The target is a bacterial transposase IS116/IS110/IS902 C-terminal domain-containing protein.

Target sequence: MPFEDKVIRLCTIPGVDRVTAWGLLAEIGLNMDQFPSSAHLASWACLCPGSFESAGKRLSGKMRKGNVSLRRCLSQAAWAISMMKNNYLSALYRRIAARRGAKRAVMAVAHALLVIAYHMLKRKEDYRELGADHFDRIDVNRIRRSLVNRLERLGHKVTLEPLAQTA

Starting minibinder: DDFDDLDDEDIDDLFDDDDEDFKELIEAIMIIADFQMSPLELIGDFPPEERKEWRRAYRRLLEALGIDDFDDDWFDEFFGGDQ

The predicted pose of the binder on its target:
Amino acid sequence: MPFEDKVIRLCTIPGVDRVTAWGLLAEIGLNMDQFPSSAHLASWACLCPGSFESAGKRLSGKMRKGNVSLRRCLSQAAWAISMMKNNYLSALYRRIAARRGAKRAVMAVAHALLVIAYHMLKRKEDYRELGADHFDRIDVNRIRRSLVNRLERLGHKVTLEPLAQTA
Amino acid sequence: DDFDDLDDEDIDDLFDDDDEDFKELIEAIMIIADFQMSPLELIGDFPPEERKEWRRAYRRLLEALGIDDFDDDWFDEFFGGDQ
Repeated sequence: MPFEDKVIRLCTIPGVDRVTAWGLLAEIGLNMDQFPSSAHLASWACLCPGSFESAGKRLSGKMRKGNVSLRRCLSQAAWAISMMKNNYLSALYRRIAARRGAKRAVMAVAHALLVIAYHMLKRKEDYRELGADHFDRIDVNRIRRSLVNRLERLGHKVTLEPLAQTA
Repeated sequence: DDFDDLDDEDIDDLFDDDDEDFKELIEAIMIIADFQMSPLELIGDFPPEERKEWRRAYRRLLEALGIDDFDDDWFDEFFGGDQ
């Protein structure tokens, strides 16, 4: 089965089941070499941030209809992710949804999914999970550094020690 | 689990947003996704031009998520520095 290893690989992405993986492969094909970069794939799919919009426009309605099928698969996966709690993409979804609404958060995750899928297929690698606490860890680090900098500007030498582990 | 109700027109509407700030956020997310799948352990192994692009995109993403007030040295320390 020429698709099976690629289907299994895509299913390592949170929210991507076999139906979604088949839908993605049916629309973008098996050979990522036809897309020199993820930006070429995104432009072909009409998943265009503003900087790609003029280059990615199509004159043909058939091309747009094919892109709708791919966008549906990506949107379905993004909605599945929106209901999860234990991974990086669901954390990304929730932070965007809180500020921009659920539909925009789905669209944002769908764009990330397309780029991730491109690289997984091109490099023959499984999904790399960054963790549900990814943004929390960054925010805590930033706050800690900001507080230290404020105290130093007030003329204090600051030393931090982690709290002792309790028994 | 009502996402099955989306028709082709609803799906097209998802991807036809004209908000400039949101389009910039989408661009940043795609750039971050490019680097998320890199086999490189640290951003420092990227070519200098790609490291600059990645840091700019990541700062934009973090600011859009409400994580702001970075000093410039924080990125260098947290993400492996700009060499």

All structures and binding effects described here are computed predictions, not laboratory measurements.

## Variant 1: I11R + F15A + A33V + L62R

Predicted binding is much weaker with I11R + F15A + A33V + L62R, and the model cannot place the binder reliably. The starting design remains the baseline.

In that design, Phe15 on the binder's first helix nestles among the target's Leu47, Arg71, Met107, Ala110 and His111, a space alanine could hardly fill. Binder Ile11 lies against target Arg71 and Arg72, where another arginine might be repelled. Further along, binder Ala33 meets target Val115, and binder Leu62 meets target Phe135 and Ile138. Extra bulk at the former or charge at the latter could also hurt, so no single change can be blamed.

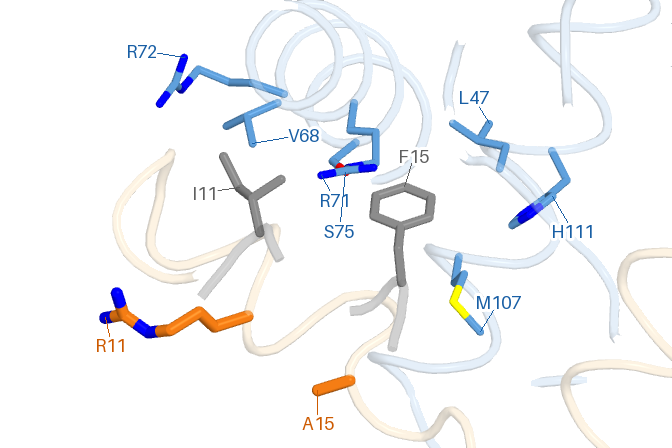
F15A and I11R, overlaid on the earlier design's pose near target Leu47, Arg71, Arg72 and Met107, with old side chains gray, new ones orange and target residues blue. In every panel, a dashed line is a polar contact in that particular model; a bond that most other predictions lack is treated as absent in the text.

## Variant 2: D12E

D12E is predicted to strengthen binding, and it becomes the baseline.

Asp12, in the binder's first helix, forms salt bridges with target Arg64 and Arg71. Glutamate keeps the charge but is one carbon longer, and it rests against target Val68 instead. Elsewhere, binder Gln36 loses touch with target Tyr88. The new nonpolar contact may help, and exposed salt bridges often contribute little, but the contacts do not clearly explain the gain.

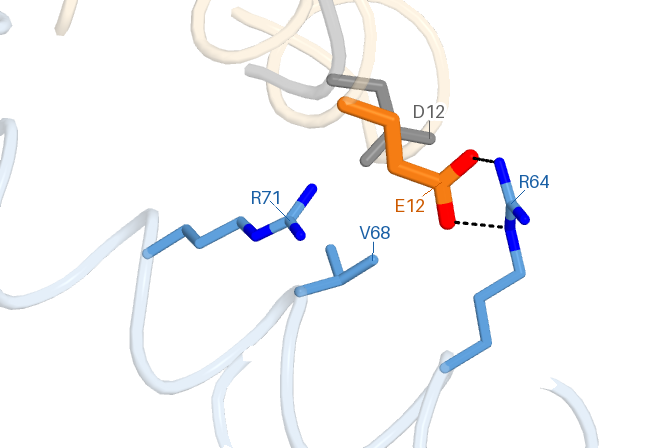
D12E beside target Arg64, Val68 and Arg71.

## Variant 3: D13E

The same substitution one position along, D13E, is predicted to be tolerated, with essentially no effect. The baseline keeps Asp13.

Neither acid makes a lasting contact with the target from this spot on the first helix, which probably explains why length matters so little. A distant backbone hydrogen bond appears between binder Asp68 and target Arg142, without evident benefit.

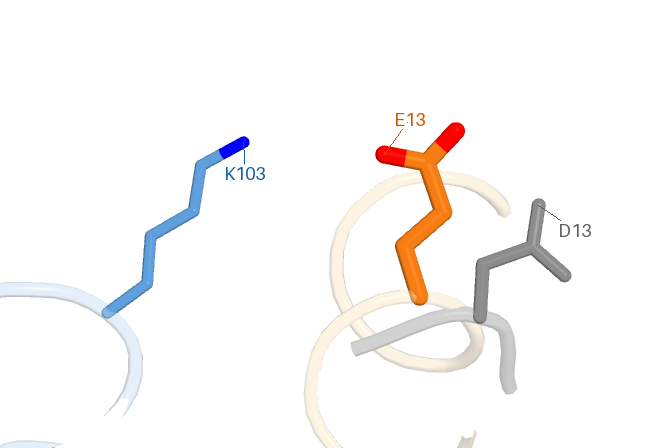
D13E with target Lys103.

## Variant 4: D34L

D34L is expected to reduce affinity sharply and is not kept.

From the binder's second helix, Asp34 hydrogen-bonds to the target's Ser38 and His119 while touching its Val115. Leucine still reaches Ser38 and Val115 but can make neither bond. The binder settles into a different position: its Met37 loses a backbone hydrogen bond to target Arg123, and its Tyr58 and Leu61 no longer rest on target His134 and Phe135. A new backbone bond from binder Leu65 to target Arg95 does not compensate. The aspartate's polar contacts seem to hold this helix in register.

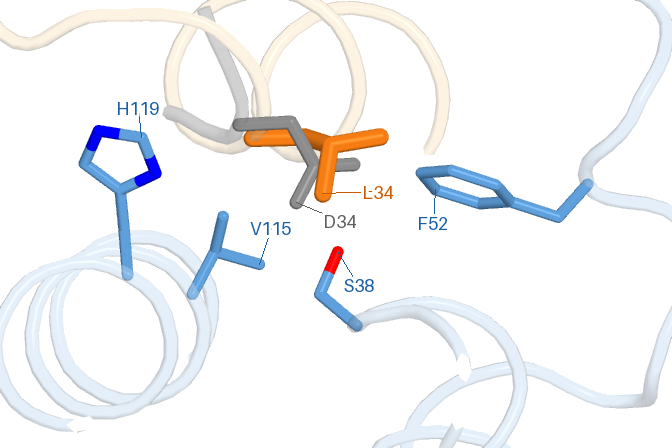
D34L among target Ser38, Phe52, Val115 and His119.

## Variant 5: I11L

I11L is predicted to be severely damaging, leaving no dependable binding arrangement. Ile11 stays in the baseline.

Binder Ile11 lies along target Arg71 and Arg72, whose long side chains offer nonpolar surface as well as charge. Leucine has the same atoms but branches one carbon further from the backbone. This suggests that shape matters here beyond simple hydrophobicity, although without a reliable complex the cause remains uncertain.

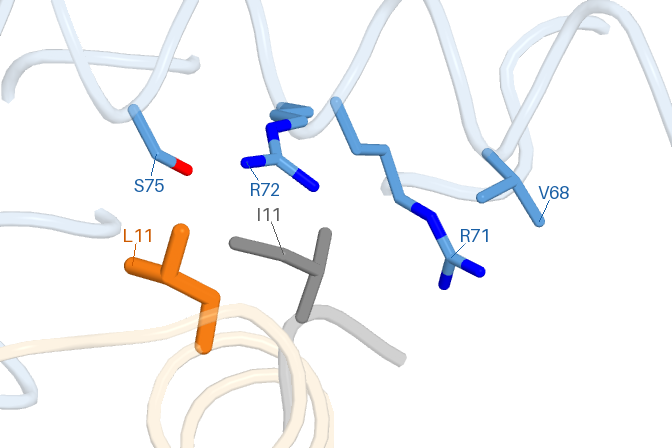
I11L near target Val68, Arg71, Arg72 and Ser75.

## Variant 6: E12D + S38A + L62W

Predicted binding is about the same with E12D + S38A + L62W, so the baseline is unchanged.

Restoring binder Asp12 trades the contact with target Val68 for a salt bridge to Arg71. Binder residue 38, in a loop, bonds to target Arg128 through its backbone, which alanine does as well as serine. On the third helix, Trp62 covers target Phe135 and Ile138 just as leucine did. Meanwhile binder Phe3 gains target Ser75, while binder Met37 and Tyr58 lose target Met120 and Ile138, respectively. Small gains and losses may be cancelling.

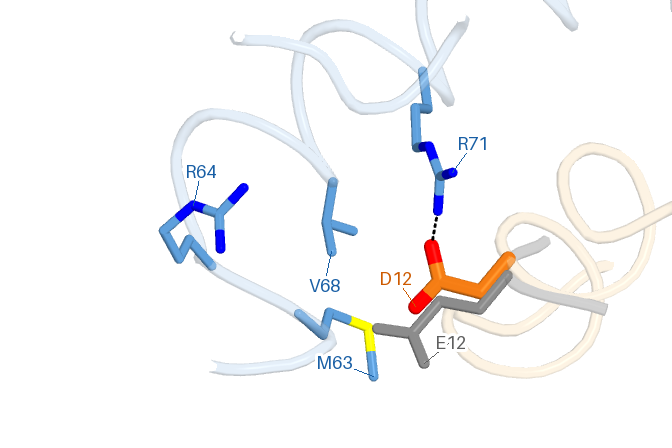
E12D with target Met63, Arg64, Val68 and Arg71.

## Variant 7: E12D + I32L + A64F + L65I

The combination E12D + I32L + A64F + L65I is expected to enhance affinity. All four changes enter the baseline.

On the binder's third helix, Ala64 only grazes target Arg99, whereas phenylalanine extends to Arg100, offering a flat ring for the arginine to lie against. Binder Ile65 keeps leucine's contacts with target Arg95 and Phe135, gives up Ile96 and adds a backbone hydrogen bond to Arg99. Binder Leu25 now covers that Ile96. Binder residue 32 loses its faint contact with target Tyr88.

Asp12 again pairs with target Arg71, joined by binder Asp16, and binder Phe3 reaches target Met107. Since Glu12 was favored when tested alone, the gain plausibly comes from the other changes, though none is isolated.

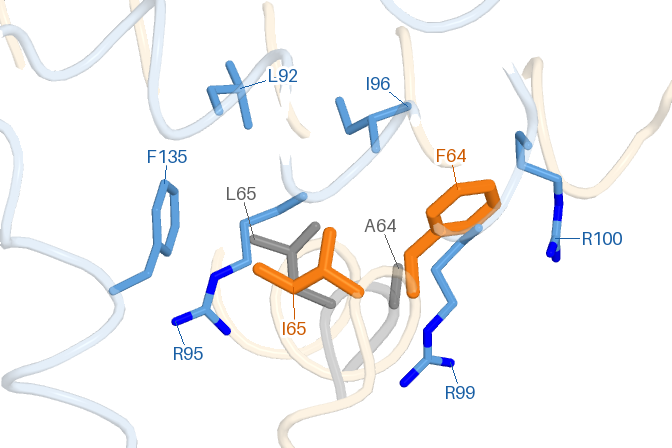
L65I and A64F beside target Arg95, Ile96, Arg99, Arg100 and Phe135.

## Variant 8: D19Y + Q36I + F78K

Together, D19Y + Q36I + F78K are predicted to weaken binding greatly, and they are dropped.

Asp19, in the loop after the binder's first helix, forms a salt bridge with target Arg104. Tyrosine lacks the charge and finds no stable partner. Binder Ile36 keeps target Leu130 and the backbone bond to Arg128 and adds Tyr88, but it cannot reproduce glutamine's side-chain hydrogen bond to the Arg128 backbone. On the fourth helix, Phe78 lies across target Arg137, Ile138 and Asn141, all of which Lys78 abandons. Contacts around binder Phe3 and Leu6 also rearrange. Any of these losses could contribute.

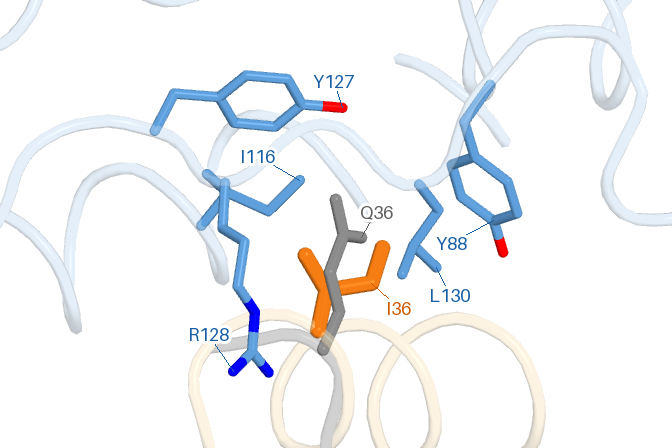
Q36I among target Tyr88, Tyr127, Arg128 and Leu130.

## Variant 9: I11V + D17N + E27Q + P39F

Predicted binding is weaker for I11V + D17N + E27Q + P39F, so the baseline stands.

The smaller binder Val11 retains target Arg71 but not Arg72, which also loses its bonds to binder Leu6 and Asp8. Binder Asn17, being neutral, gives up the salt bridge to target Arg104. Binder Gln27 loses glutamate's hydrogen bond to target Ser51 and only brushes Pro49. In the loop after the second helix, Phe39 exchanges proline's contact with target Arg123 for Glu125 and Arg128. Trimming Ile11 and removing negative charge near a basic surface are both plausible causes.

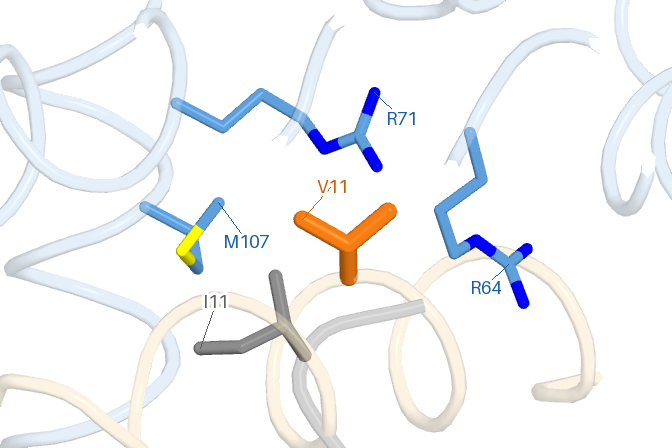
I11V near target Arg64, Arg71 and Met107, with the old binder overlaid on the new pose.

## Variant 10: D1F + F3M + D12S + F22L

D1F + F3M + D12S + F22L is predicted to be highly damaging and is not carried forward.

At the binder's N-terminus, Phe1 loses even the glancing contacts of aspartate. Binder Phe3 spans target Trp79, Val106 and Met107, but methionine holds only Trp79. Binder Ser12 cannot form a salt bridge with target Arg71. Leu22, on the second helix, keeps phenylalanine's partners, target Arg104 and Met107, though with less surface to offer. The binder moves on the target, and its Leu14 also leaves Met107. Thinner coverage of this hydrophobic patch may combine with the lost charge to produce the drop.

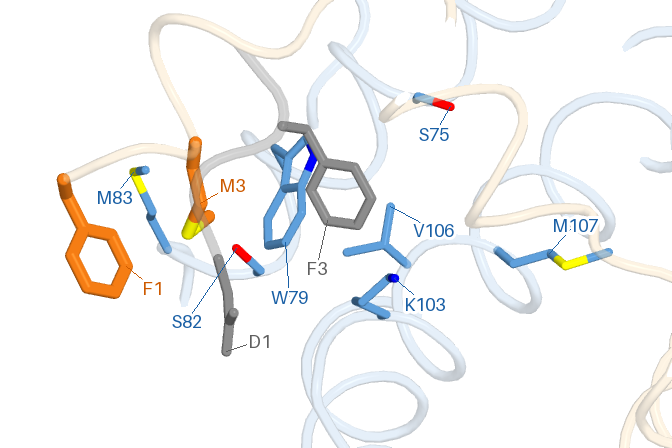
F3M and D1F near target Trp79, Lys103, Val106 and Met107.

## Variant 11: L40R

L40R is predicted to leave binding essentially unchanged, and the baseline retains leucine.

This binder loop position has no persistent partner as leucine, and arginine merely skims target Arg128. The added positive charge probably stays in solvent, where it costs little.

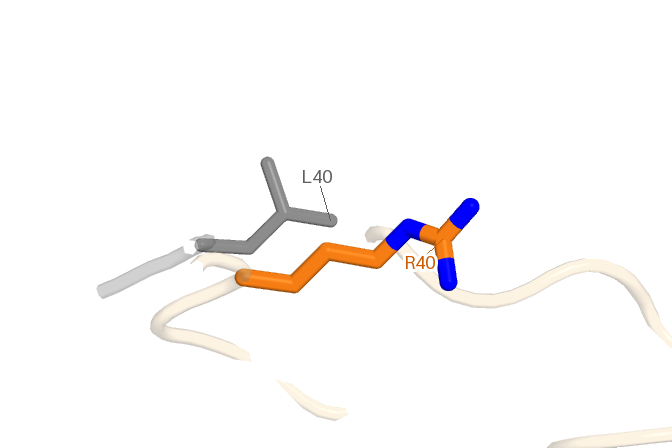
L40R, with no target residue close enough to be drawn.

## Variant 12: L6F

L6F is predicted to be tolerated but brings no clear advantage, so it is not adopted.

Leu6, in the binder's opening loop, makes a backbone hydrogen bond to target Arg72. Phenylalanine instead settles against target Trp79, Lys103 and Val106, while binder Phe3 withdraws from Val106 and Met107. The two rings appear to compete for one patch, so the new contacts replace old ones without adding much.

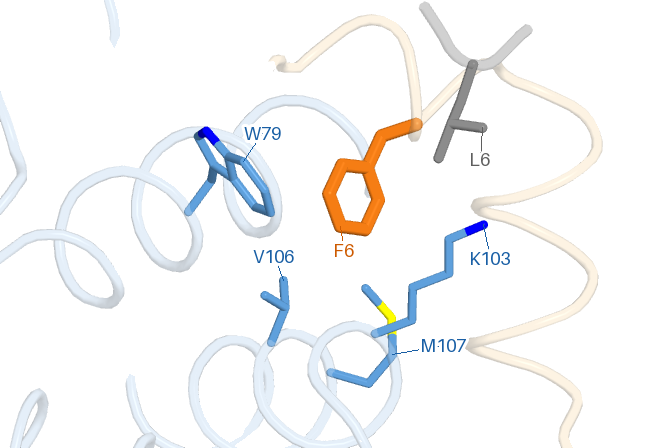
L6F by target Trp79, Lys103, Val106 and Met107, with the old binder overlaid on the new pose.

## Variant 13: D19E

With D19E, predicted binding is far weaker. Asp19 remains in the baseline.

Binder Asp19 both rests against target Arg104 and pairs with its charge. Glutamate, though equally negative, does neither. Binder Phe3 also comes away from target Trp79, Val106 and Met107, and new contacts from binder Leu6, Asp8 and Asp10 do not make up the difference. Tyrosine lost Arg104 too, suggesting that this loop needs an acid of just the right length.

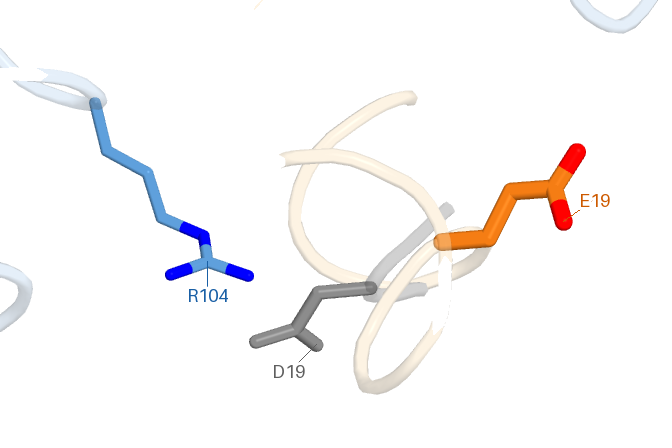
D19E beside target Arg104.

## Variant 14: D12N + L14K + L61V + F64V

D12N + L14K + L61V + F64V is expected to reduce affinity drastically, with no trustworthy complex emerging. None of it is kept.

In the baseline, binder Asp12 pairs with target Arg71, and binder Leu14 touches target Lys103 and Met107. These changes remove a negative charge and put a positive one beside that lysine. On the third helix, Leu61 meets target Leu92 and Phe135, and Phe64 meets Arg100. Valines would probably fall short of these partners and are less favorable in helices. The individual effects cannot be separated.

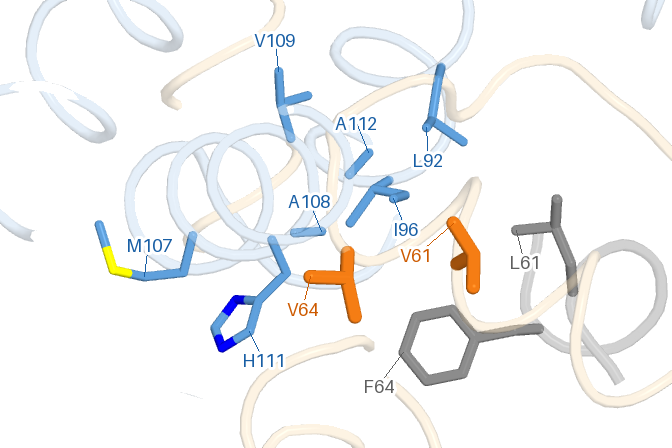
F64V and L61V, overlaid on the earlier design's pose, with target residues including Leu92 and Ile96.

## Variant 15: D18E + L62W + I67D

D18E + L62W + I67D is predicted to be advantageous and becomes the baseline.

Binder residue 18 stays clear of the target as either acid. Binder Trp62 keeps target Phe135 and Ile138 and extends to Asp139. In the following loop, Ile67 had touched target Ile138 and Asp139. Aspartate instead forms a salt bridge with target Arg99, despite sitting near the negative Asp139. Binder Ile65 gains a backbone bond to target Arg95, while a few nonpolar contacts disappear, including binder Phe70 with target Arg142. Trp62 already appeared in a neutral combination, which makes the new salt bridge an appealing explanation, but no variant tests it alone.

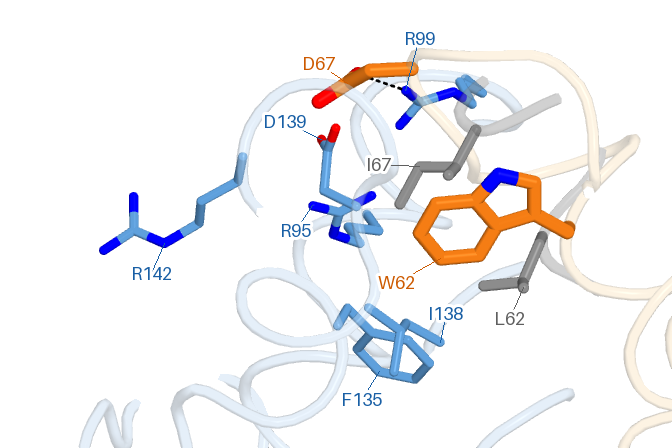
I67D and L62W among target Arg99, Phe135, Ile138 and Asp139.

## What this target wants

Variant 15 is the best design overall, with much stronger predicted binding than the start and a confidently modelled interface. It carries D18E + I32L + L62W + A64F + L65I + I67D, with position 12 back at aspartate.

Final sequence: DDFDDLDDEDIDDLFDDEDEDFKELIEAIMILADFQMSPLELIGDFPPEERKEWRRAYRRLWEFIGDDDFDDDWFDEFFGGDQ

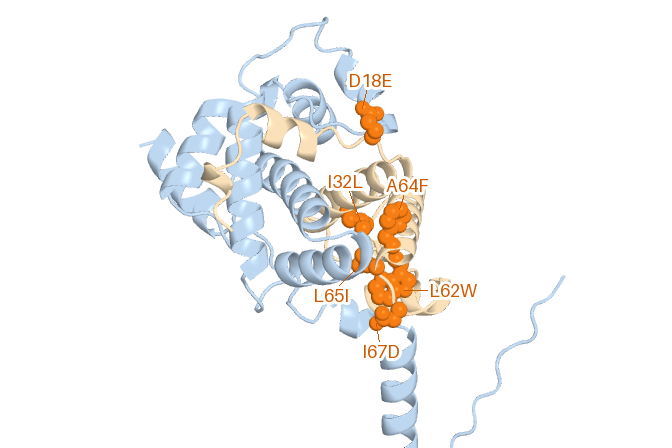
The whole final complex, with the target pale blue, the binder pale orange and side chains that differ from the start as orange spheres.

The predictions favor hydrophobic side chains fitted to the target's helices, with acids placed against its arginines. The clearest preferences, each from a single change, are binder Ile11 against target Arg71 and Arg72, Asp19 against target Arg104, and Asp34 bonding to target Ser38 and His119.

The modelled contacts suggest the rest. Binder Phe3, Leu14, Phe15 and Phe22 surround target Met107, while binder Ile26, Ile29, Met30, Ala33 and Met37 follow the target helix from Ala108 to Met120. Binder Tyr58, Leu61, Trp62, Ile65 and Phe78 cover the area around target Phe135 and Ile138, and binder Phe64 reaches target Arg100. Either acid works at binder position 12, and the best design has Asp17 and Asp67 paired with target Arg104 and Arg99. Binder positions 6, 13 and 40 accept the substitutions tried.

The predictions argue against replacing Asp34 with a nonpolar residue and, less directly, against shrinking the contacting aromatics or neutralizing the interface acids. They also discourage assuming that a conservative change is safe: leucine for Ile11 and glutamate for Asp19 each carry a large predicted cost.